# Nanobody edits against the small subunit of a bacterial nitrite reductase

This site on the small subunit of bacterial nitrite reductase [NAD(P)H] mixes nonpolar side chains, charges of both signs and exposed backbone. A binder must cover the nonpolar surface while compensating polar groups for the water they lose.

Target sequence: MSQDWQALCLRRDLVAHSGVVAWLDGQQIALFYLPEDEAVYAVGNRDPRSGANVIGRGILGRMAGELVVASPLYKQHFRLRDGSCVEQPAEHLPAWPARLNGETVEVCFTA

Starting nanobody (VHH) sequence: QLQLQESGPGLVKPSETLSLTCTVSGGSVNSEGNYNGWIRQPPGKGLEWIGHIYDTGSTNYNPSLENRVTISVDTSKNQFSLKLSSVTAADTAVYYCARLEFIGGIRSARRYRGQGTLVTVSS

All structures and binding effects here are computed, not measured. Numbering runs sequentially along each chain, not by an antibody scheme. Each candidate is an edit of the running best, initially the starting nanobody.

1. Problem: Does G33D make the binder less sticky toward the target? Solution: Yes, it is predicted to be less sticky. G33 in CDR1 grazes target L10 and R12, and the aspartate candidate cannot be placed reliably. An acid near arginine looks reasonable, so the contacts do not explain the loss. G33 stays.

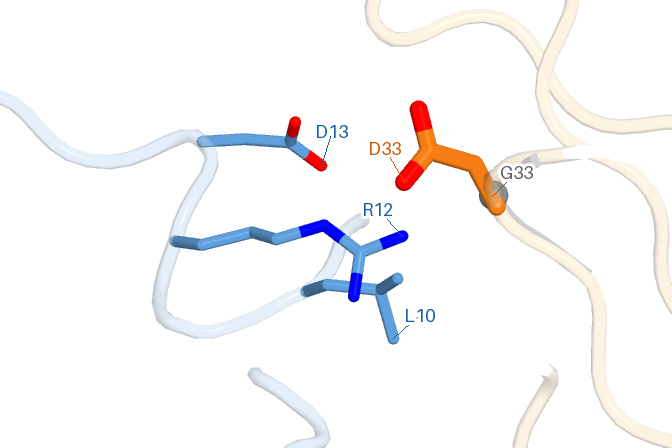
G33D overlaid on the earlier pose, with the old residue gray, the new one orange and target L10, R12 and D13 blue. The close-ups each come from a single predicted structure, whose polar contacts are dashed; a bond that most other predictions lack is treated as absent in the text.

2. Problem: Is the T56V candidate a stronger binder than the running best? Solution: No, it is predicted to be weaker. T56 in CDR2 lies at the fringe of target R12 and E103, and valine leaves the pose uncertain. Valine swaps a hydroxyl for a methyl, which may suit these charged surroundings poorly.

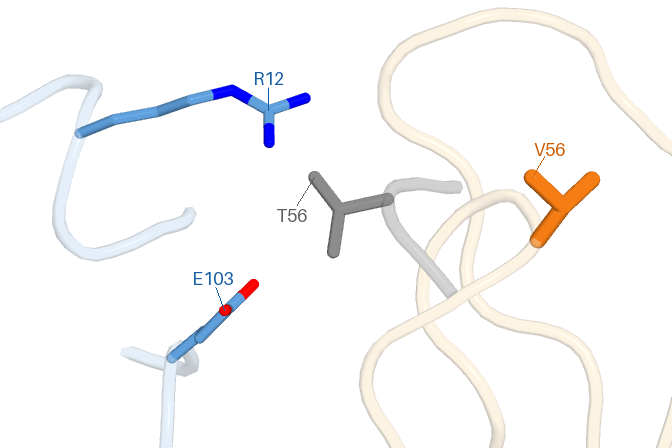
T56V overlaid on the earlier pose, beside target R12 and E103.

3. Problem: Following D55Y, how does binding compare with the running best? Solution: Modelled binding is worse. D55 in CDR2 forms a salt bridge with target R12, while the tyrosine candidate has no dependable placement. A bulky, neutral ring presumably cannot replace that charge pairing.

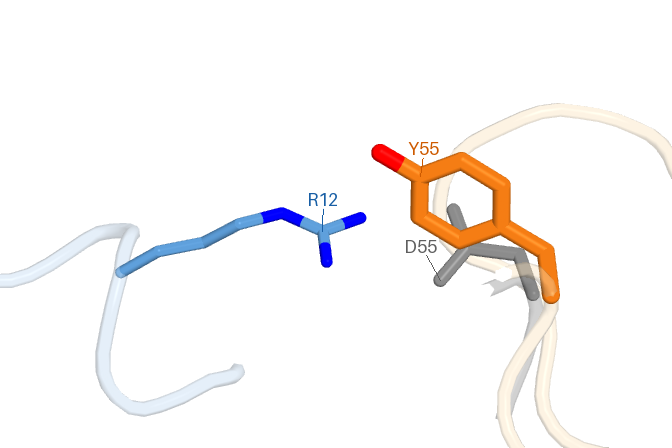
D55Y overlaid on the earlier pose, beside target R12.

4. Problem: With L100G, would the binder hold on more firmly? Solution: No, a less firm hold is expected. L100 in CDR3 only brushes target A7, yet glycine leaves the binding mode unresolved. Removing the side chain may loosen the base of the loop.

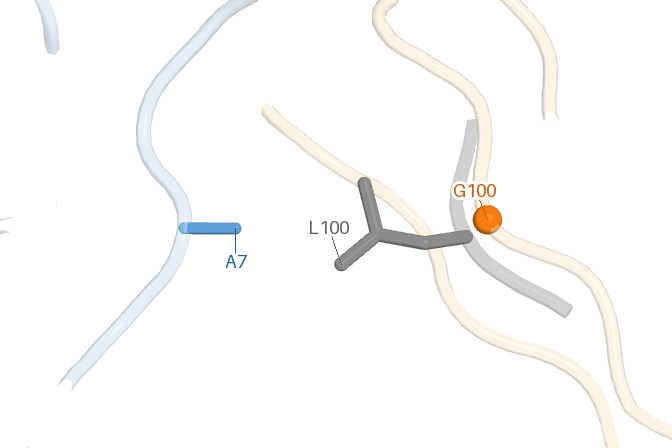
L100G beside target A7.

5. Problem: Would G104R disrupt binding? Solution: No, it enhances predicted binding and joins the running best. G104 in CDR3 has no lasting target contact, whereas arginine lies against target D13 and forms a salt bridge with it, apparently outweighing repulsion from nearby target R12. Binder T56 and F102 gain packing on target E103 and T104, respectively. Meanwhile, binder D55 nears the like charge of target E103, and binder I106 loses its packing on target C9, D13 and V20.

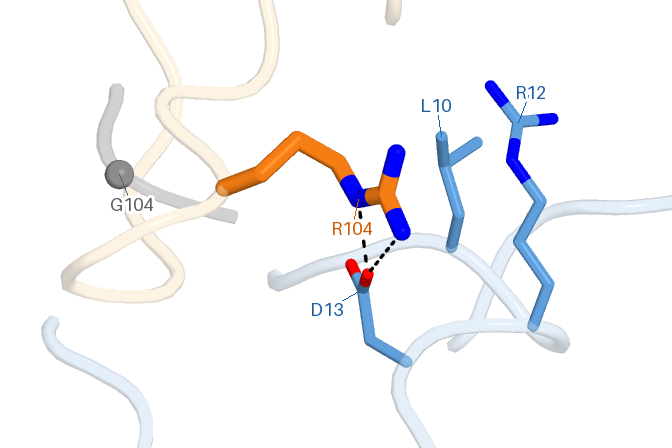
G104R beside target L10, R12 and D13.

6. Problem: Does N60Y make the binder less sticky? Solution: Yes, far less sticky in the prediction. N60 in CDR2 hydrogen-bonds to target N101, and tyrosine yields no trustworthy pose. Its hydroxyl can also form hydrogen bonds, but probably reaches too far to replace the compact amide.

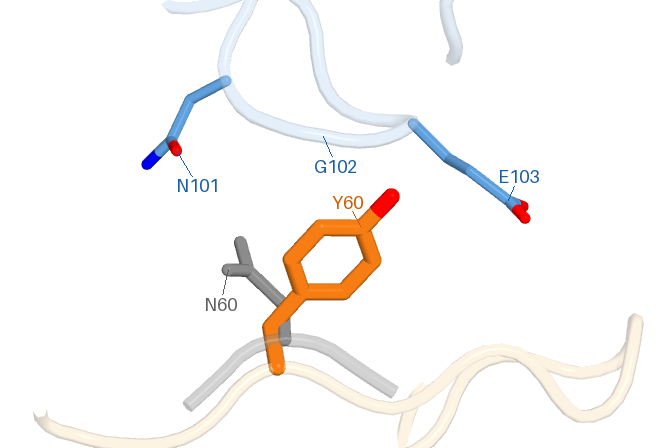
N60Y beside target N101, G102 and E103.

7. Problem: Is the I106E candidate stronger than the running best? Solution: No, its computed binding is far weaker. I106 in CDR3 now skims target V21, A22 and W23, and the glutamate candidate cannot be positioned with confidence. A charge beside these nonpolar residues may lose water without gaining a partner.

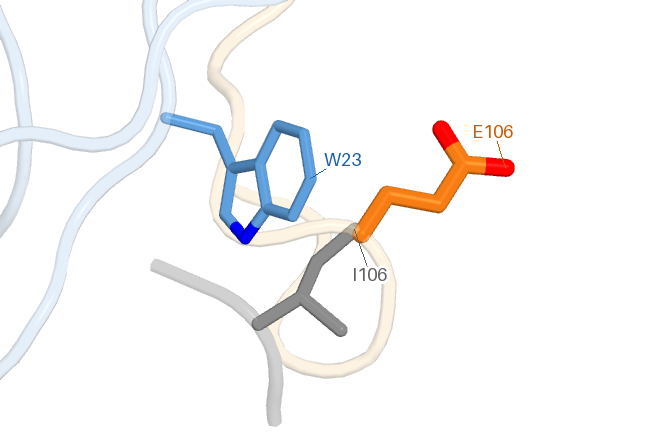
I106E overlaid on the earlier pose, beside target W23.

8. Problem: After D55E, how does the binder compare with the running best? Solution: It is predicted to bind far worse. Binder D55 pairs with target R12 while close to target E103, and glutamate leaves the pose in doubt. Since the charge is unchanged, the extra methylene may misalign the salt bridge or increase repulsion from E103.

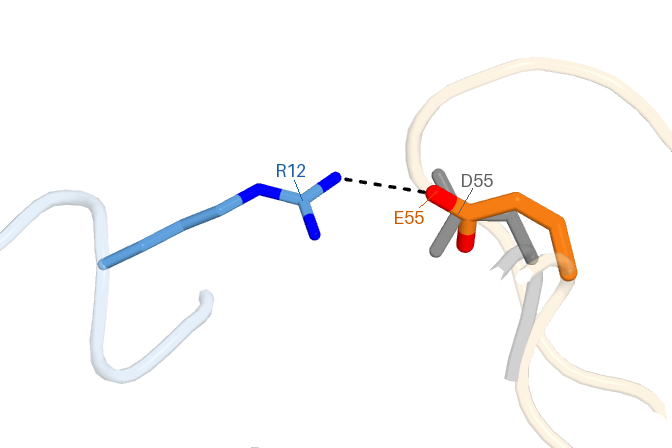
D55E beside target R12.

9. Problem: With G33D added to the running best, which now carries R104, would the binder hold on more firmly? Solution: Yes, the modelled hold is firmer, and the edit is kept. Where glycine grazes target L10 and R12, aspartate packs against L10 and takes over the R12 salt bridge from binder D55. Binder R104 gains packing on target L10 and binder N60 a hydrogen bond to the target N101 backbone, as binder Y54 loses these same contacts. The edit fares worse in candidate 1, so its benefit appears to depend on R104, perhaps because the acid eases the crowding of positive charges.

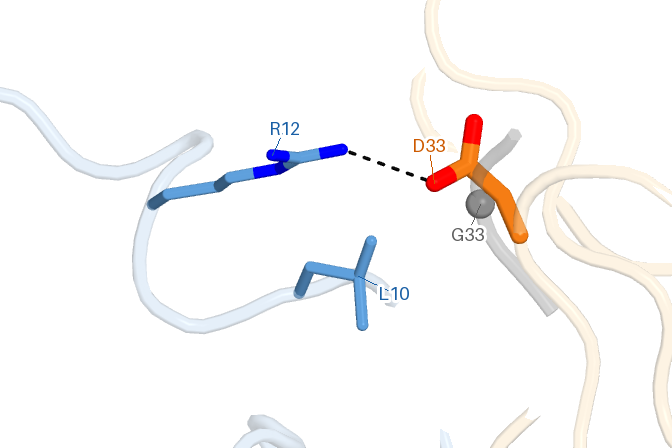
G33D beside target L10 and R12.

10. Problem: Would D33I disrupt binding? Solution: Yes, predicted binding is weakened. Binder D33 rests against target L10 and pairs with target R12, whereas isoleucine makes only glancing contact with either. The likely cost is a lost salt bridge with no nonpolar packing in return.

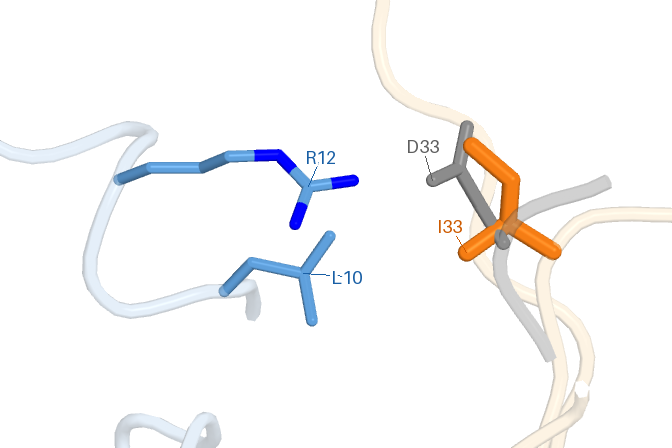
D33I beside target L10 and R12.

11. Problem: With R104S, does the binder become less sticky? Solution: Yes, it is expected to be much less sticky. Binder R104 spans target L10, R12 and D13 and forms a salt bridge with D13, while serine gives no reliable placement. Like glycine before it, serine probably lacks the necessary reach and charge.

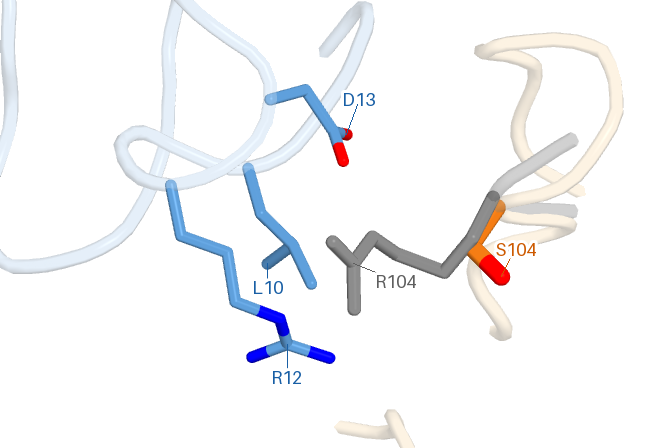
R104S beside target L10, R12 and D13.

12. Problem: Is the R111G candidate a stronger binder than the running best? Solution: No, it is modelled as far weaker. R111 in CDR3 hydrogen-bonds to the backbone of target A7, and with glycine the complex is uncertain. Losing that side chain may both remove an anchor and make the loop more flexible.

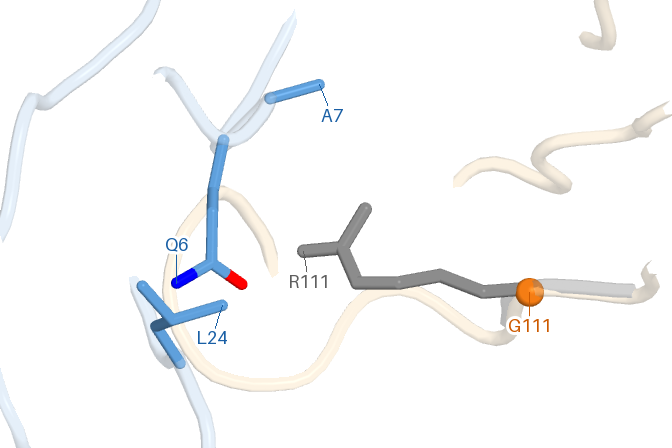
R111G overlaid on the earlier pose, beside target Q6, A7 and L24.

13. Problem: Following D33E, how does binding compare with the running best? Solution: Computed binding is far worse. Binder D33 engages target L10 and R12, but glutamate produces no convincing pose. Together with the isoleucine result, this suggests that the position needs a short side chain as well as negative charge.

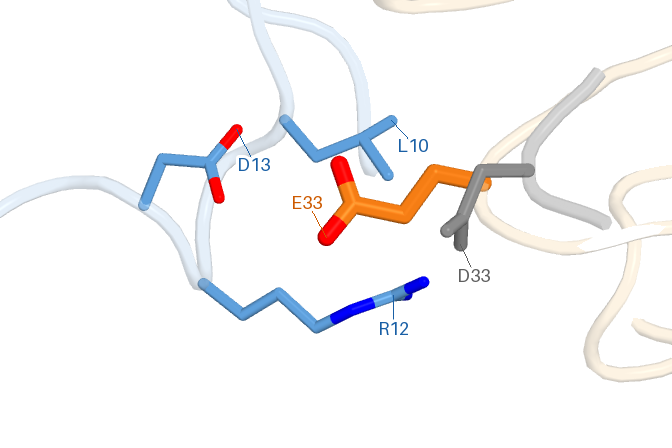
D33E beside target L10, R12 and D13.

14. Problem: Would N60Q give the binder a firmer hold? Solution: No, the predicted hold is far less firm. Glutamine still packs against and hydrogen-bonds to target N101, but loses asparagine's bond to that residue's backbone. Binder T56 gains a hydrogen bond to target E103. The longer amide may fit this turn less precisely, though such modest contact changes only partly explain so large a drop.

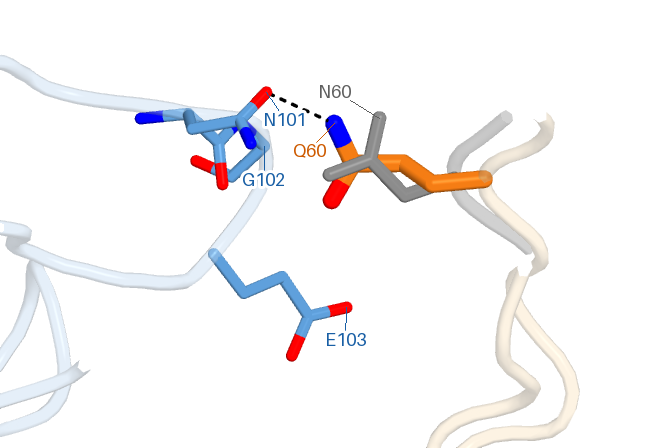
N60Q beside target N101, G102 and E103.

15. Problem: Would R107M disrupt binding? Solution: Yes, modelled binding is severely disrupted. R107 in CDR3 lies across target C9, D13, V20, V21 and A22, hydrogen-bonds to the V21 backbone, and pairs backbone to backbone with target W23. The methionine candidate has no dependable pose. It offers a long nonpolar chain, so the missing guanidinium group, with its charge and hydrogen-bond donors, probably matters.

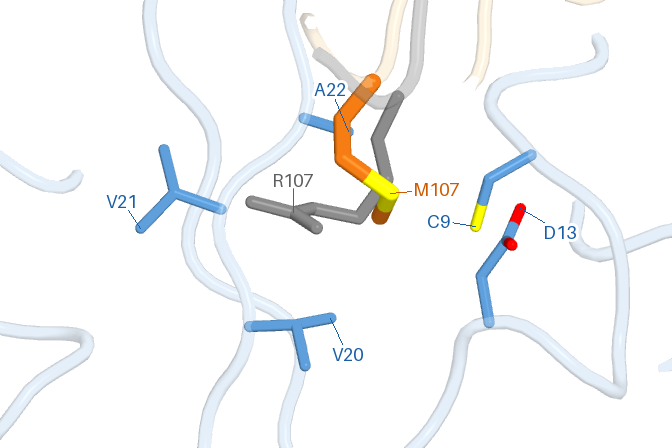
R107M beside target C9, D13, V20, V21 and A22.

16. Problem: Does Y54T leave the binder less sticky? Solution: Yes, predicted stickiness falls sharply. Y54 in CDR2 rests on target E103 and hydrogen-bonds to target T104 and to the backbone of both. Threonine keeps no consistent target contact, presumably because its hydroxyl falls short. Binder N60 also loses its bond to the target N101 backbone, and binder F102 its packing on target T104.

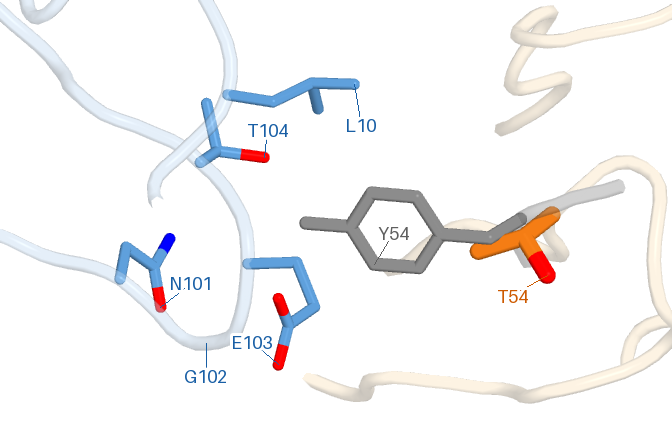
Y54T beside target L10, N101, G102, E103 and T104.

17. Problem: Is the L100V candidate a stronger binder than the running best? Solution: Yes, it is predicted to be stronger, and the edit is kept. Valine packs against target A7, which leucine only brushes. Binder framework residue W49 gains packing on target N101, and binder R111 a salt bridge with target D25. Since glycine fares worse here, a compact, branched side chain may support CDR3 while letting it sit closer.

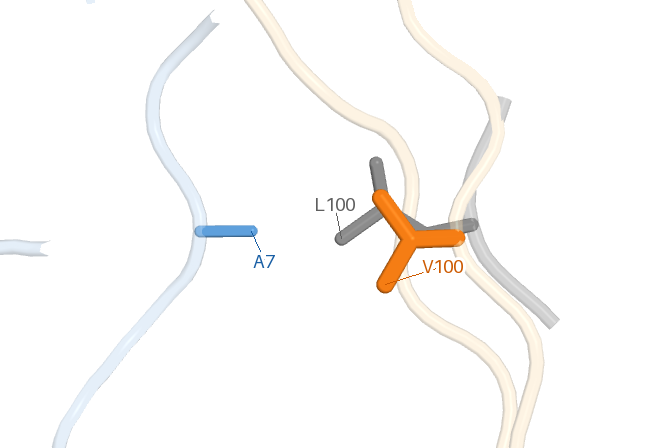
L100V beside target A7.

The best design overall carries G33D, L100V and G104R. Its predicted binding is far better than that of the start, and its interface is modelled with confidence.

Final sequence: QLQLQESGPGLVKPSETLSLTCTVSGGSVNSEDNYNGWIRQPPGKGLEWIGHIYDTGSTNYNPSLENRVTISVDTSKNQFSLKLSSVTAADTAVYYCARVEFIRGIRSARRYRGQGTLVTVSS

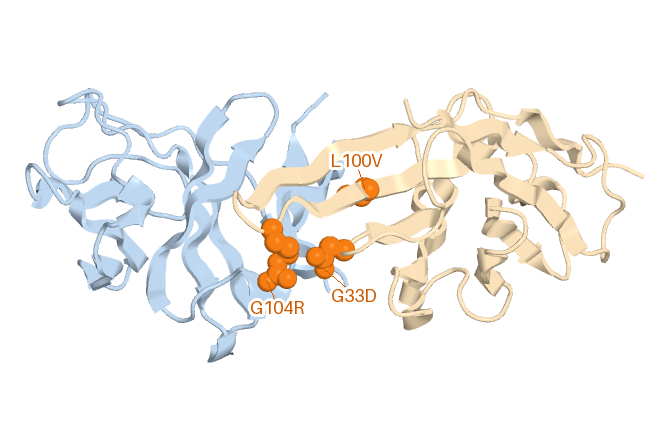
The final complex, with the target pale blue, the binder pale orange and side chains that differ from the start as orange spheres.

Against this target, the predictions favor complementary charges of the proper length: binder R104 for target D13 and, with that arginine present, binder D33 for target R12. They also favor side chains that reach the target's backbone: binder Y54 at target E103 and T104, binder N60 at target N101, binder R107 at target V21, and binder R111 at target A7, with a salt bridge to target D25. Nonpolar packing comes from compact binder V100 on target A7 and from aromatic binder F102, never itself edited, across target A7, C9, L10 and T104.

On the binder, the predictions disfavor lengthening D33, D55 or N60, even with the same functional group. They also weigh against shortening Y54, giving up the interface arginines, or placing valine at 56, glycine at 100 or an acid at 106.